# Substitutions in a minibinder against a GyrI-like domain-containing protein

The target was a GyrI-like domain-containing protein from Gammaproteobacteria.

Target sequence: MDKQQVEIATFAETKIAVYEHRGAPELVNESAGKFIAWRKNTGLSPVTKSQTFGIIYEDPKSVPAEEFRFDICGSVLQEVPDNDSGIINKTIPEGRCAVIRHQGSHDHLGAKVHYLYGQWLPRSGESLRDFPCFFHYINFFPEVAEHELITDIYLPLI

Starting binder sequence: MITLEELEEIAQIAGPLSYSAALARAVIRYGVDQLSPEDRRRLRERYDKNGERYVAHMEANGLDPAEVREVMRRLREQ

Here is the predicted structure of the unmutated complex.
């Protein structure tokens, strides 16, 4: 029974290019494909020089599929121009976050999210900020092996 | 033509919802024939090593592992 290591850190304000997935969770693959195509075609948030995030607004098991929201994000140095690819500009705000580093397959990532909300937060004395939980995808296969994948889970706090 | 890096980027972005399902779906959508021989070999090694774990994870979460099994079948064919 491993204890989850939670750190408190300040996330630096980050400009992001965003594809808003709105609808069934199983269709996020298609939205990701659109984001990746945009990223490849324009070079405005290249995977090798940019941060990649996912912002999850609801537990997919807690809302009807048509109400599920997931933002697919890449950091940018400047605003993305108007486009026909569905990419918009947002900002991940600066602020305190609880952070868990997850190593390995994303199939086990959800357990850490549930730990943060269900066990850590109620015992921490902290309060949630009005900004959703988000993932920072640090590295990618095949650059690293699957067991070496690193994903940071951020829970924004007041 | 898609690279393994691009295929994996799609799967990882969608992975918080179900990585096993996202990877299999991406492989099926883009097709193993679109990968270079080296990338196909690396993907096959991944499924040889991890395929049963992906199936087990999906079954434990009420998901149908048919896409994972189809990917394994396609990777074994020339």

All structures and binding outcomes described here were predicted by computation, and none was measured.

## E5D/L17R/A26M/R53P

The model judged E5D/L17R/A26M/R53P much less likely to bind than the starting design, which remained the baseline. The mutant could not be placed reliably on the target. Binder L17 had nestled among target P25, V28, P60 and F68, a nonpolar setting ill suited to arginine. Proline at 53 removed a salt bridge to target E146 and may have distorted helix 3. The substitutions were not tested separately.

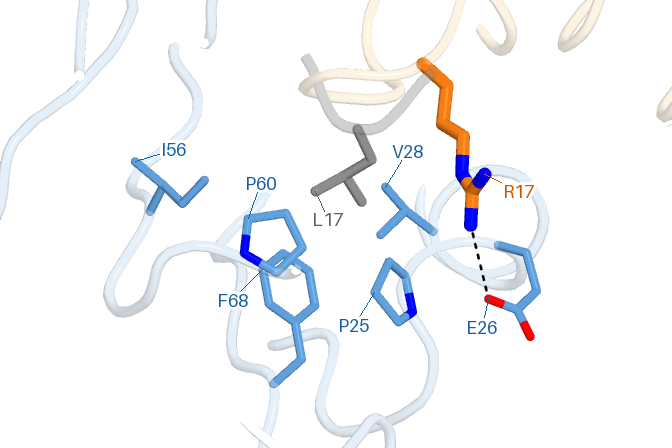
L17R near target P25, V28, P60 and F68, with the old side chain gray, the new one orange and target residues blue. Dashes in these pictures mark polar contacts in a single prediction; some don't hold up in repeat predictions, and the text doesn't count them.

## I10A

I10A made the binder much less likely to bind, by the model, and no dependable complex emerged. In helix 1, the isoleucine had covered target N29, A32, G33 and I36. Alanine offers only a methyl group, so the lost coverage may have mattered in this particular sequence.

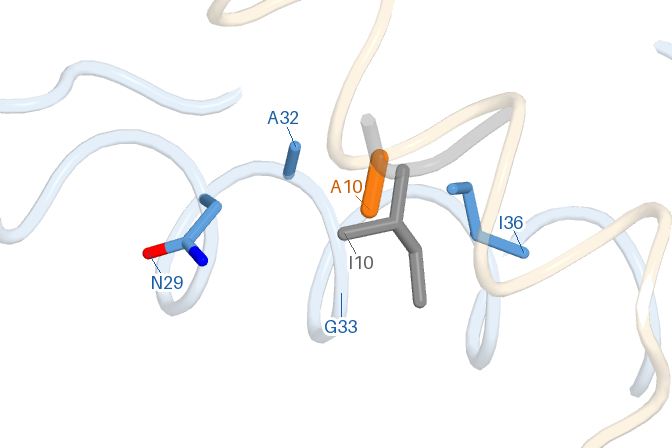
I10A with target N29, A32, G33 and I36.

## R46P

With R46P, predicted binding became far less likely. The arginine, in helix 3, had leaned against target F141 and formed a salt bridge with target E146. The mutant's position was uncertain, perhaps because proline lacks the backbone NH that a helix needs and can kink it.

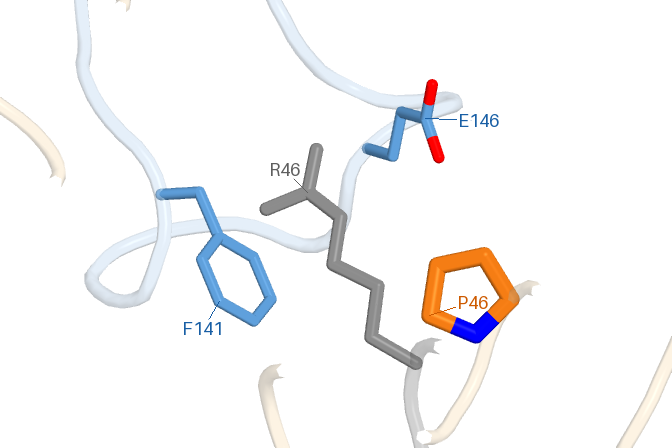
R46P, overlaid on the earlier design's pose, with target F141 and E146.

## E8D

E8D was more likely to bind, by the model, and became the baseline. The shorter acid in helix 1 kept its contact with target F141. Binder Q12 now also met that ring, while binder L4 left it and binder R42 drew away from target P142. A small resettling around this target loop may have helped, though the contacts gave no clear reason.

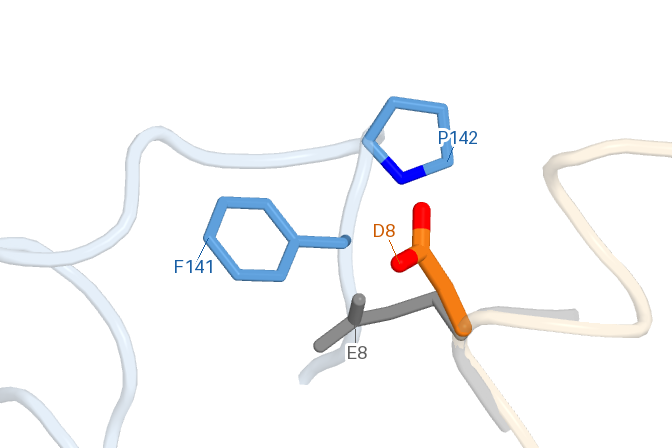
E8D with target F141 and P142.

## D8N/I10Y

The D8N/I10Y mutant was predicted to be much less likely to bind than the baseline, and its placement was unreliable. Asparagine removed the charge beside target F141, while tyrosine put a large ring where isoleucine had faced the target helix at A32 and G33. Crowding was plausible, but either substitution could have been responsible.

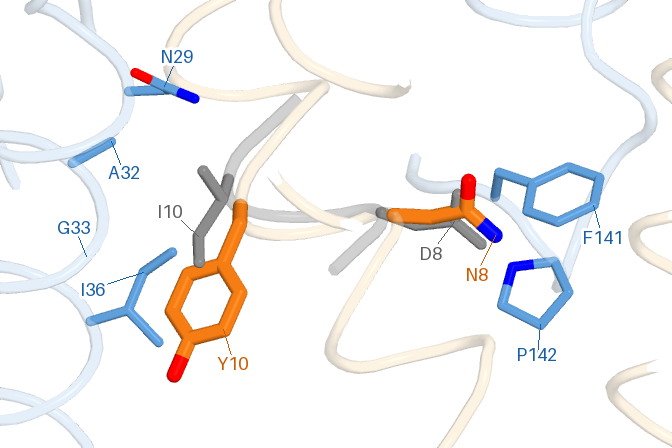
I10Y and D8N with target N29, A32, G33, I36, F141 and P142.

## A14G/S18Y/R46Q/H57N

By the model, A14G/S18Y/R46Q/H57N was less likely to bind. Binder A14 had rested against target V28 and N29, which glycine only grazed, and the new loop tyrosine merely brushed target K61 and D107. Binder Q46 and N57 made hydrogen bonds to target E146 and D107, respectively, but binder Q12 lost hold of target F141 and binder I13 left target I36. Looser seating of helix 1 may have outweighed the new bonds.

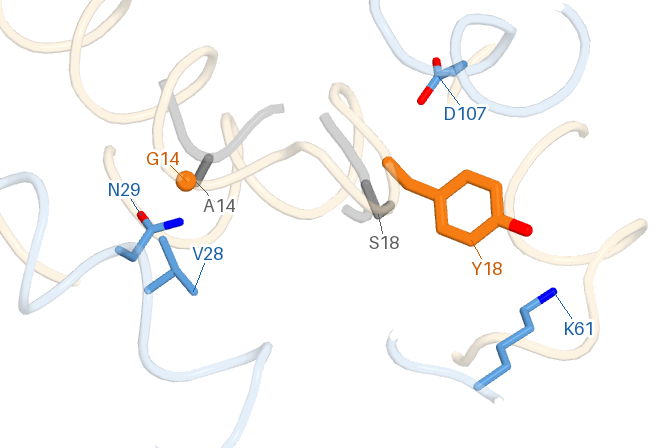
A14G and S18Y with target V28, N29, K61 and D107.

## D8F/R46E

D8F/R46E proved much more likely to bind in the model and was carried forward as the baseline. Where aspartate had met only target F141, phenylalanine lay against both F141 and P142, a natural pairing of nonpolar rings. Binder E46 also settled against target F141, which the arginine had by then only skimmed. Hydrogen bonds appeared from binder H57 to target D107 and from binder R25 to the backbone of target E26. Fuller coverage of the target loop may explain the gain, which belonged to the pair of substitutions.

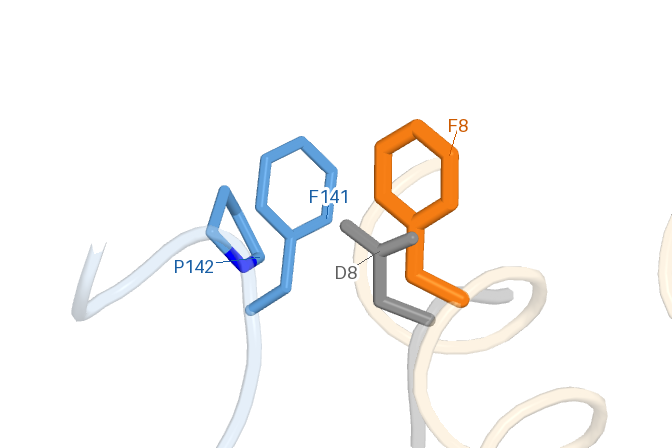
D8F with target F141 and P142.

## R25F/E46R

The computed likelihood of binding fell sharply with R25F/E46R. In helix 2, phenylalanine touched target N29 and E30 but could not supply arginine's hydrogen bond to the backbone of target E26. The restored binder R46 formed a salt bridge with target E146 in place of the contact with target F141, which binder Q12 also stopped leaning on. A new salt bridge was thus no guarantee of improvement, and the baseline stood.

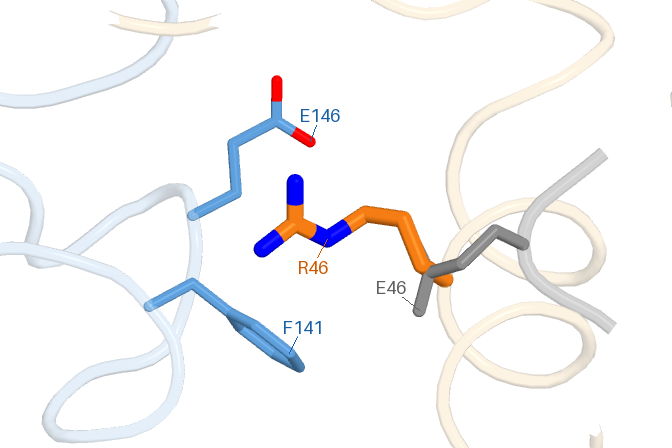
E46R with target F141 and E146.

## E5V/S20K

E5V/S20K left the binder far less likely to bind, according to the model. Valine kept the glutamate's contact with target P142. Binder S20, in helix 2, had hydrogen-bonded to target D107 through both backbone and side chain. Lysine kept the backbone bond, bonded to target S105 and formed salt bridges with target D107 and E146. However, binder H57 lost its bond to D107, and binder E46 and R25 also lost interactions. The long side chain may have unsettled its neighbours, although E5V could have contributed.

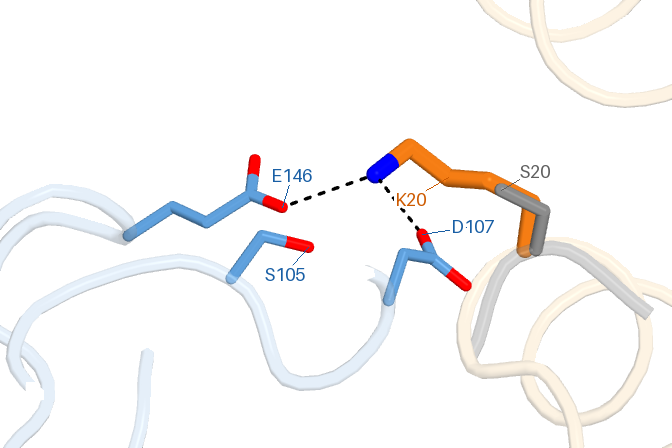
S20K with target S105, D107 and E146.

## I10L/I13E

For I10L/I13E, the model found binding much less likely and gave no trustworthy arrangement. Binder I13 had sat among target A32, I36, T52 and I72, with its backbone hydrogen-bonded to target Y137. Burying a charged glutamate in that largely nonpolar pocket would be costly. This seemed a likelier cause than the milder I10L, though neither was isolated.

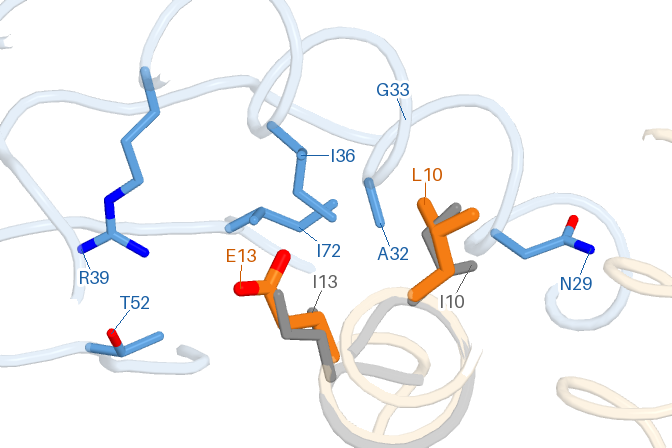
I13E and I10L with target N29, A32, G33, I36, R39, T52 and I72.

## R29E/R53H

R29E/R53H was also far less likely to bind, by the model, which could not settle on a complex. Binder R29 in helix 2 and R53 in helix 3 had formed salt bridges with target E30 and E146, respectively. Glutamate reversed the first charge, and the shorter, mostly neutral histidine largely removed the second. Both changes probably suited these acidic partners poorly.

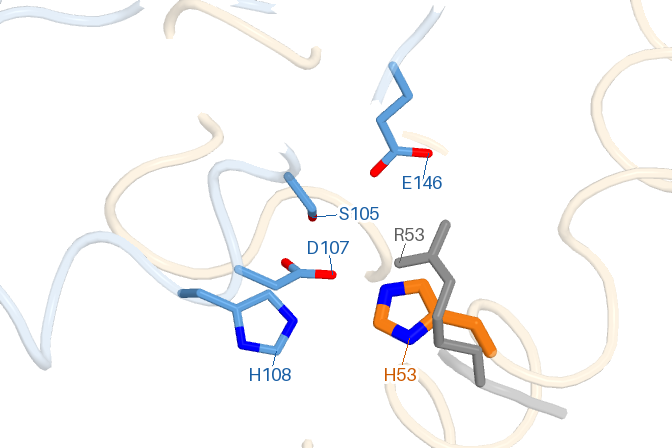
R53H with target S105, D107, H108 and E146.

## I10A/V27I/Q34E/R42Q

The model rated I10A/V27I/Q34E/R42Q more likely to bind, making it the new baseline. Alanine at 10 retained only target A32 from the isoleucine's partners, while binder I13 gained contact with target Y137 and F140. Binder positions 27 and 34 made no lasting target contact before or after, and position 42 gave up a glancing one with target P142.

I10A alone had been strongly unfavorable in the starting design. Here, with F8 and E46 present and other substitutions alongside, the smaller residue may have let helix 1 seat differently. No single substitution could be credited, and the contrast showed how much an outcome can depend on the surrounding sequence.

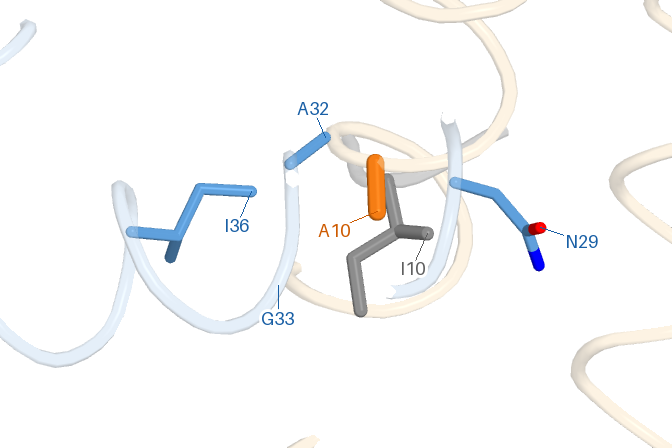
I10A with target N29, A32, G33 and I36.

## E5I/Q12F/I13T/S20K

Binding was computed to be much less likely for E5I/Q12F/I13T/S20K, whose placement was uncertain. Binder Q12 had lain against target H106, F140 and F141 and hydrogen-bonded to the F141 backbone, a bond that a phenylalanine side chain cannot make. Threonine put a smaller, more polar group in the pocket of binder I13. With the contacts to target P142 and D107 also altered, the cause could not be narrowed down.

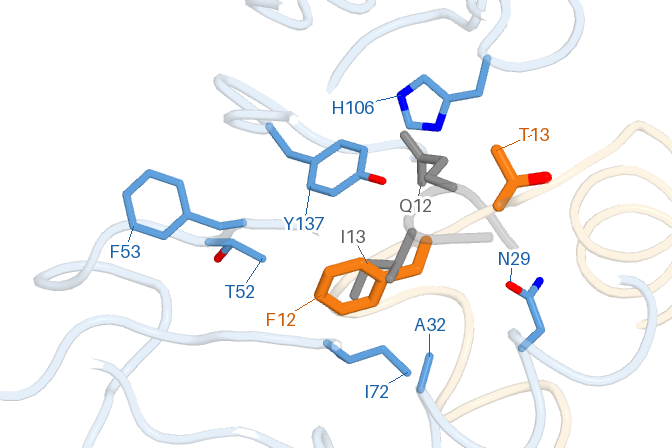
Q12F and I13T with target N29, A32, T52, F53, I72, H106 and Y137.

## R25I

On its own, R25I made binding far less likely in the model and left no credible complex. In this baseline the arginine only skirted target E26, L27 and N29, so direct contacts did not explain so large an effect. Its positive charge near the target's acidic E26 and E30 may have helped, which would also fit the result for the mutant containing R25F.

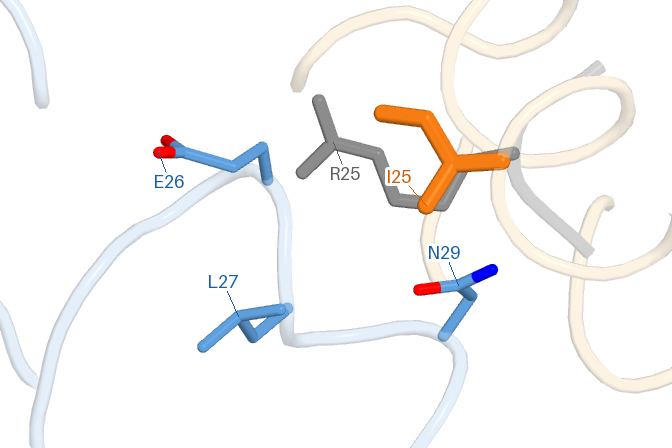
R25I with target E26, L27 and N29.

## S18E

The S18E mutant was much less likely to bind, by the model. The serine, in the loop between helices 1 and 2, had been in only faint contact with target D107. Glutamate brought a negative charge close to that aspartate, suggesting repulsion. Binder Y19 gained contact with target H106 and D107, but binder I13 slipped from target I36 and F140.

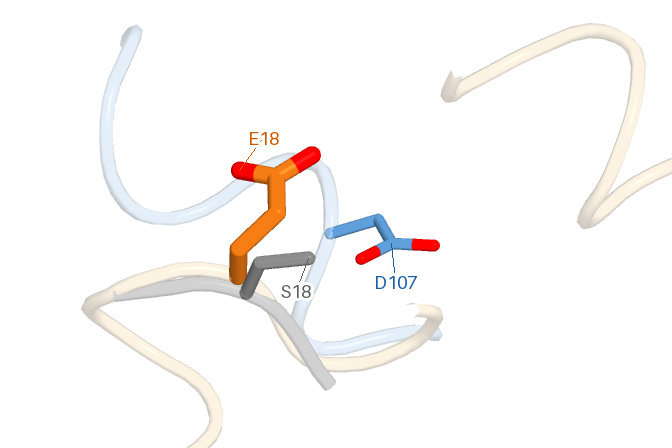
S18E with target D107.

## F8Y

F8Y sharply lowered the predicted likelihood of binding, and the binder could no longer be positioned with confidence. Tyrosine adds only a hydroxyl to the ring that had rested on target F141 and P142. Since acidic residues had been accommodated here in earlier baselines, polarity alone was an unlikely reason. The extra length on a rigid ring may have fitted badly, but the contacts could not confirm this.

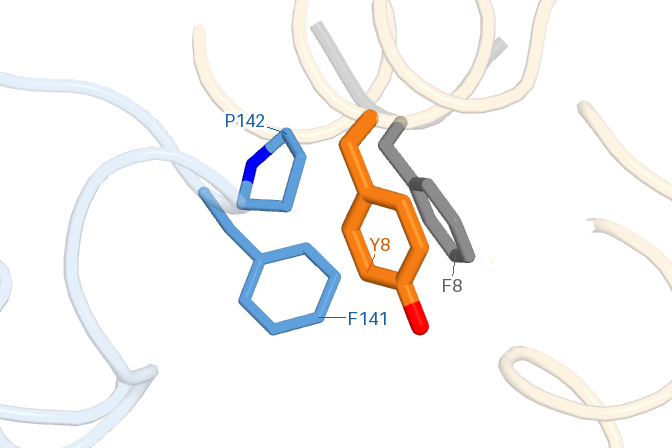
F8Y with target F141 and P142.

## L17V/R29L

According to the model, L17V/R29L was far less likely to bind. At the end of helix 1, the shorter valine still met target P25, F68 and F70 but no longer reached target P60. Leucine at 29 gave up the salt bridge to target E30. Binder Y19 gained side-chain contacts but lost its backbone bond to target D107. A less well filled pocket and the missing charge may both have counted.

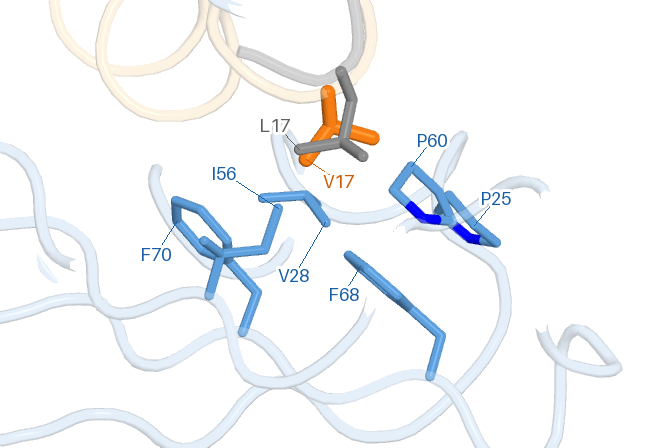
L17V with target P25, V28, I56, P60, F68 and F70.

## S20N

S20N was much less likely to bind, by the model, and yielded no reliable complex. Serine had held target D107 through backbone and side-chain hydrogen bonds. Asparagine can also donate such bonds, but it is larger and has a different geometry. Together with the S20K mutants, this suggested that the site suited a small hydroxyl side chain.

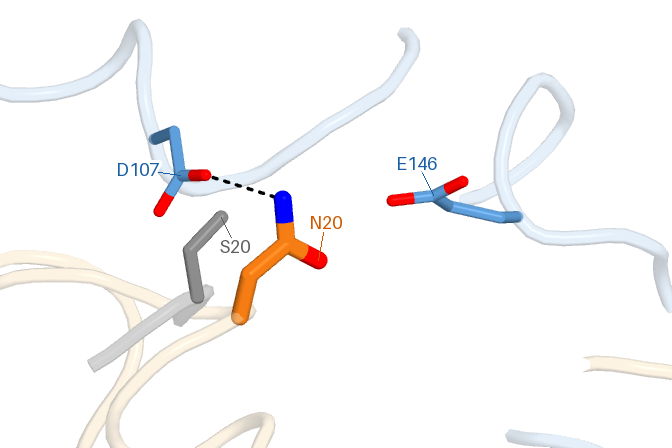
S20N with target D107 and E146.

## The resulting design and the target's preferences

The best design carried E8F/I10A/V27I/Q34E/R42Q/R46E, with position 8 having passed through aspartate. It was much more likely to bind than the starting design, by the model, and its interface was predicted with confidence.

Final binder sequence: MITLEELFEAAQIAGPLSYSAALARAIIRYGVDELSPEDRRQLREEYDKNGERYVAHMEANGLDPAEVREVMRRLREQ

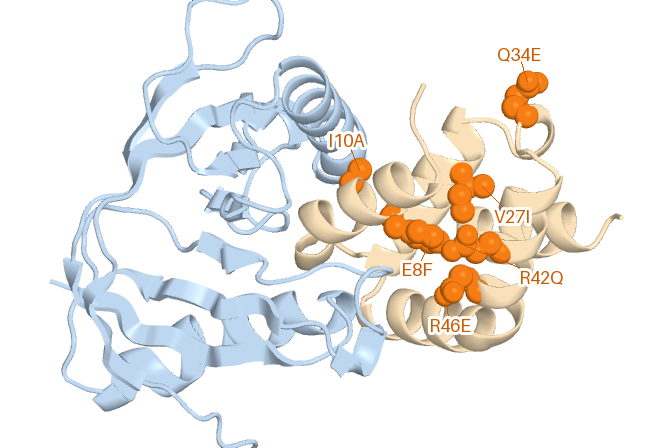
The final complex, with the target pale blue, the binder pale orange and side chains that differ from the start as orange spheres.

The predictions favored a nonpolar core along binder helix 1. Binder I13 filled the pocket lined by target A32, I36, T52, I72, Y137 and F140, and binder L17 reached target P25, P60, F68 and F70. Binder A14 lay against target V28 and N29, and binder P16, never varied, against target L109, F135 and Y137. At the target's F141 and P142 loop, the favored arrangement was phenylalanine at binder position 8, supported by Q12 and E46. Alanine suited binder position 10 only in the later sequence.

Around this core, the model preferred a small serine at binder position 20, joining the Y19 backbone and H57 in bonding to target D107. It also favored arginines at binder positions 25, 29 and 53, the last two pairing with target E30 and E146. Binder E6 and E9, also untested, paired with target K40 and R39.

The single substitutions argued against proline at binder position 46, tyrosine at 8, glutamate at 18, asparagine at 20 and isoleucine at 25. Combined mutants suggested, less firmly, avoiding charged or smaller residues at binder positions 13 and 17, and new salt bridges that come at the expense of existing contacts.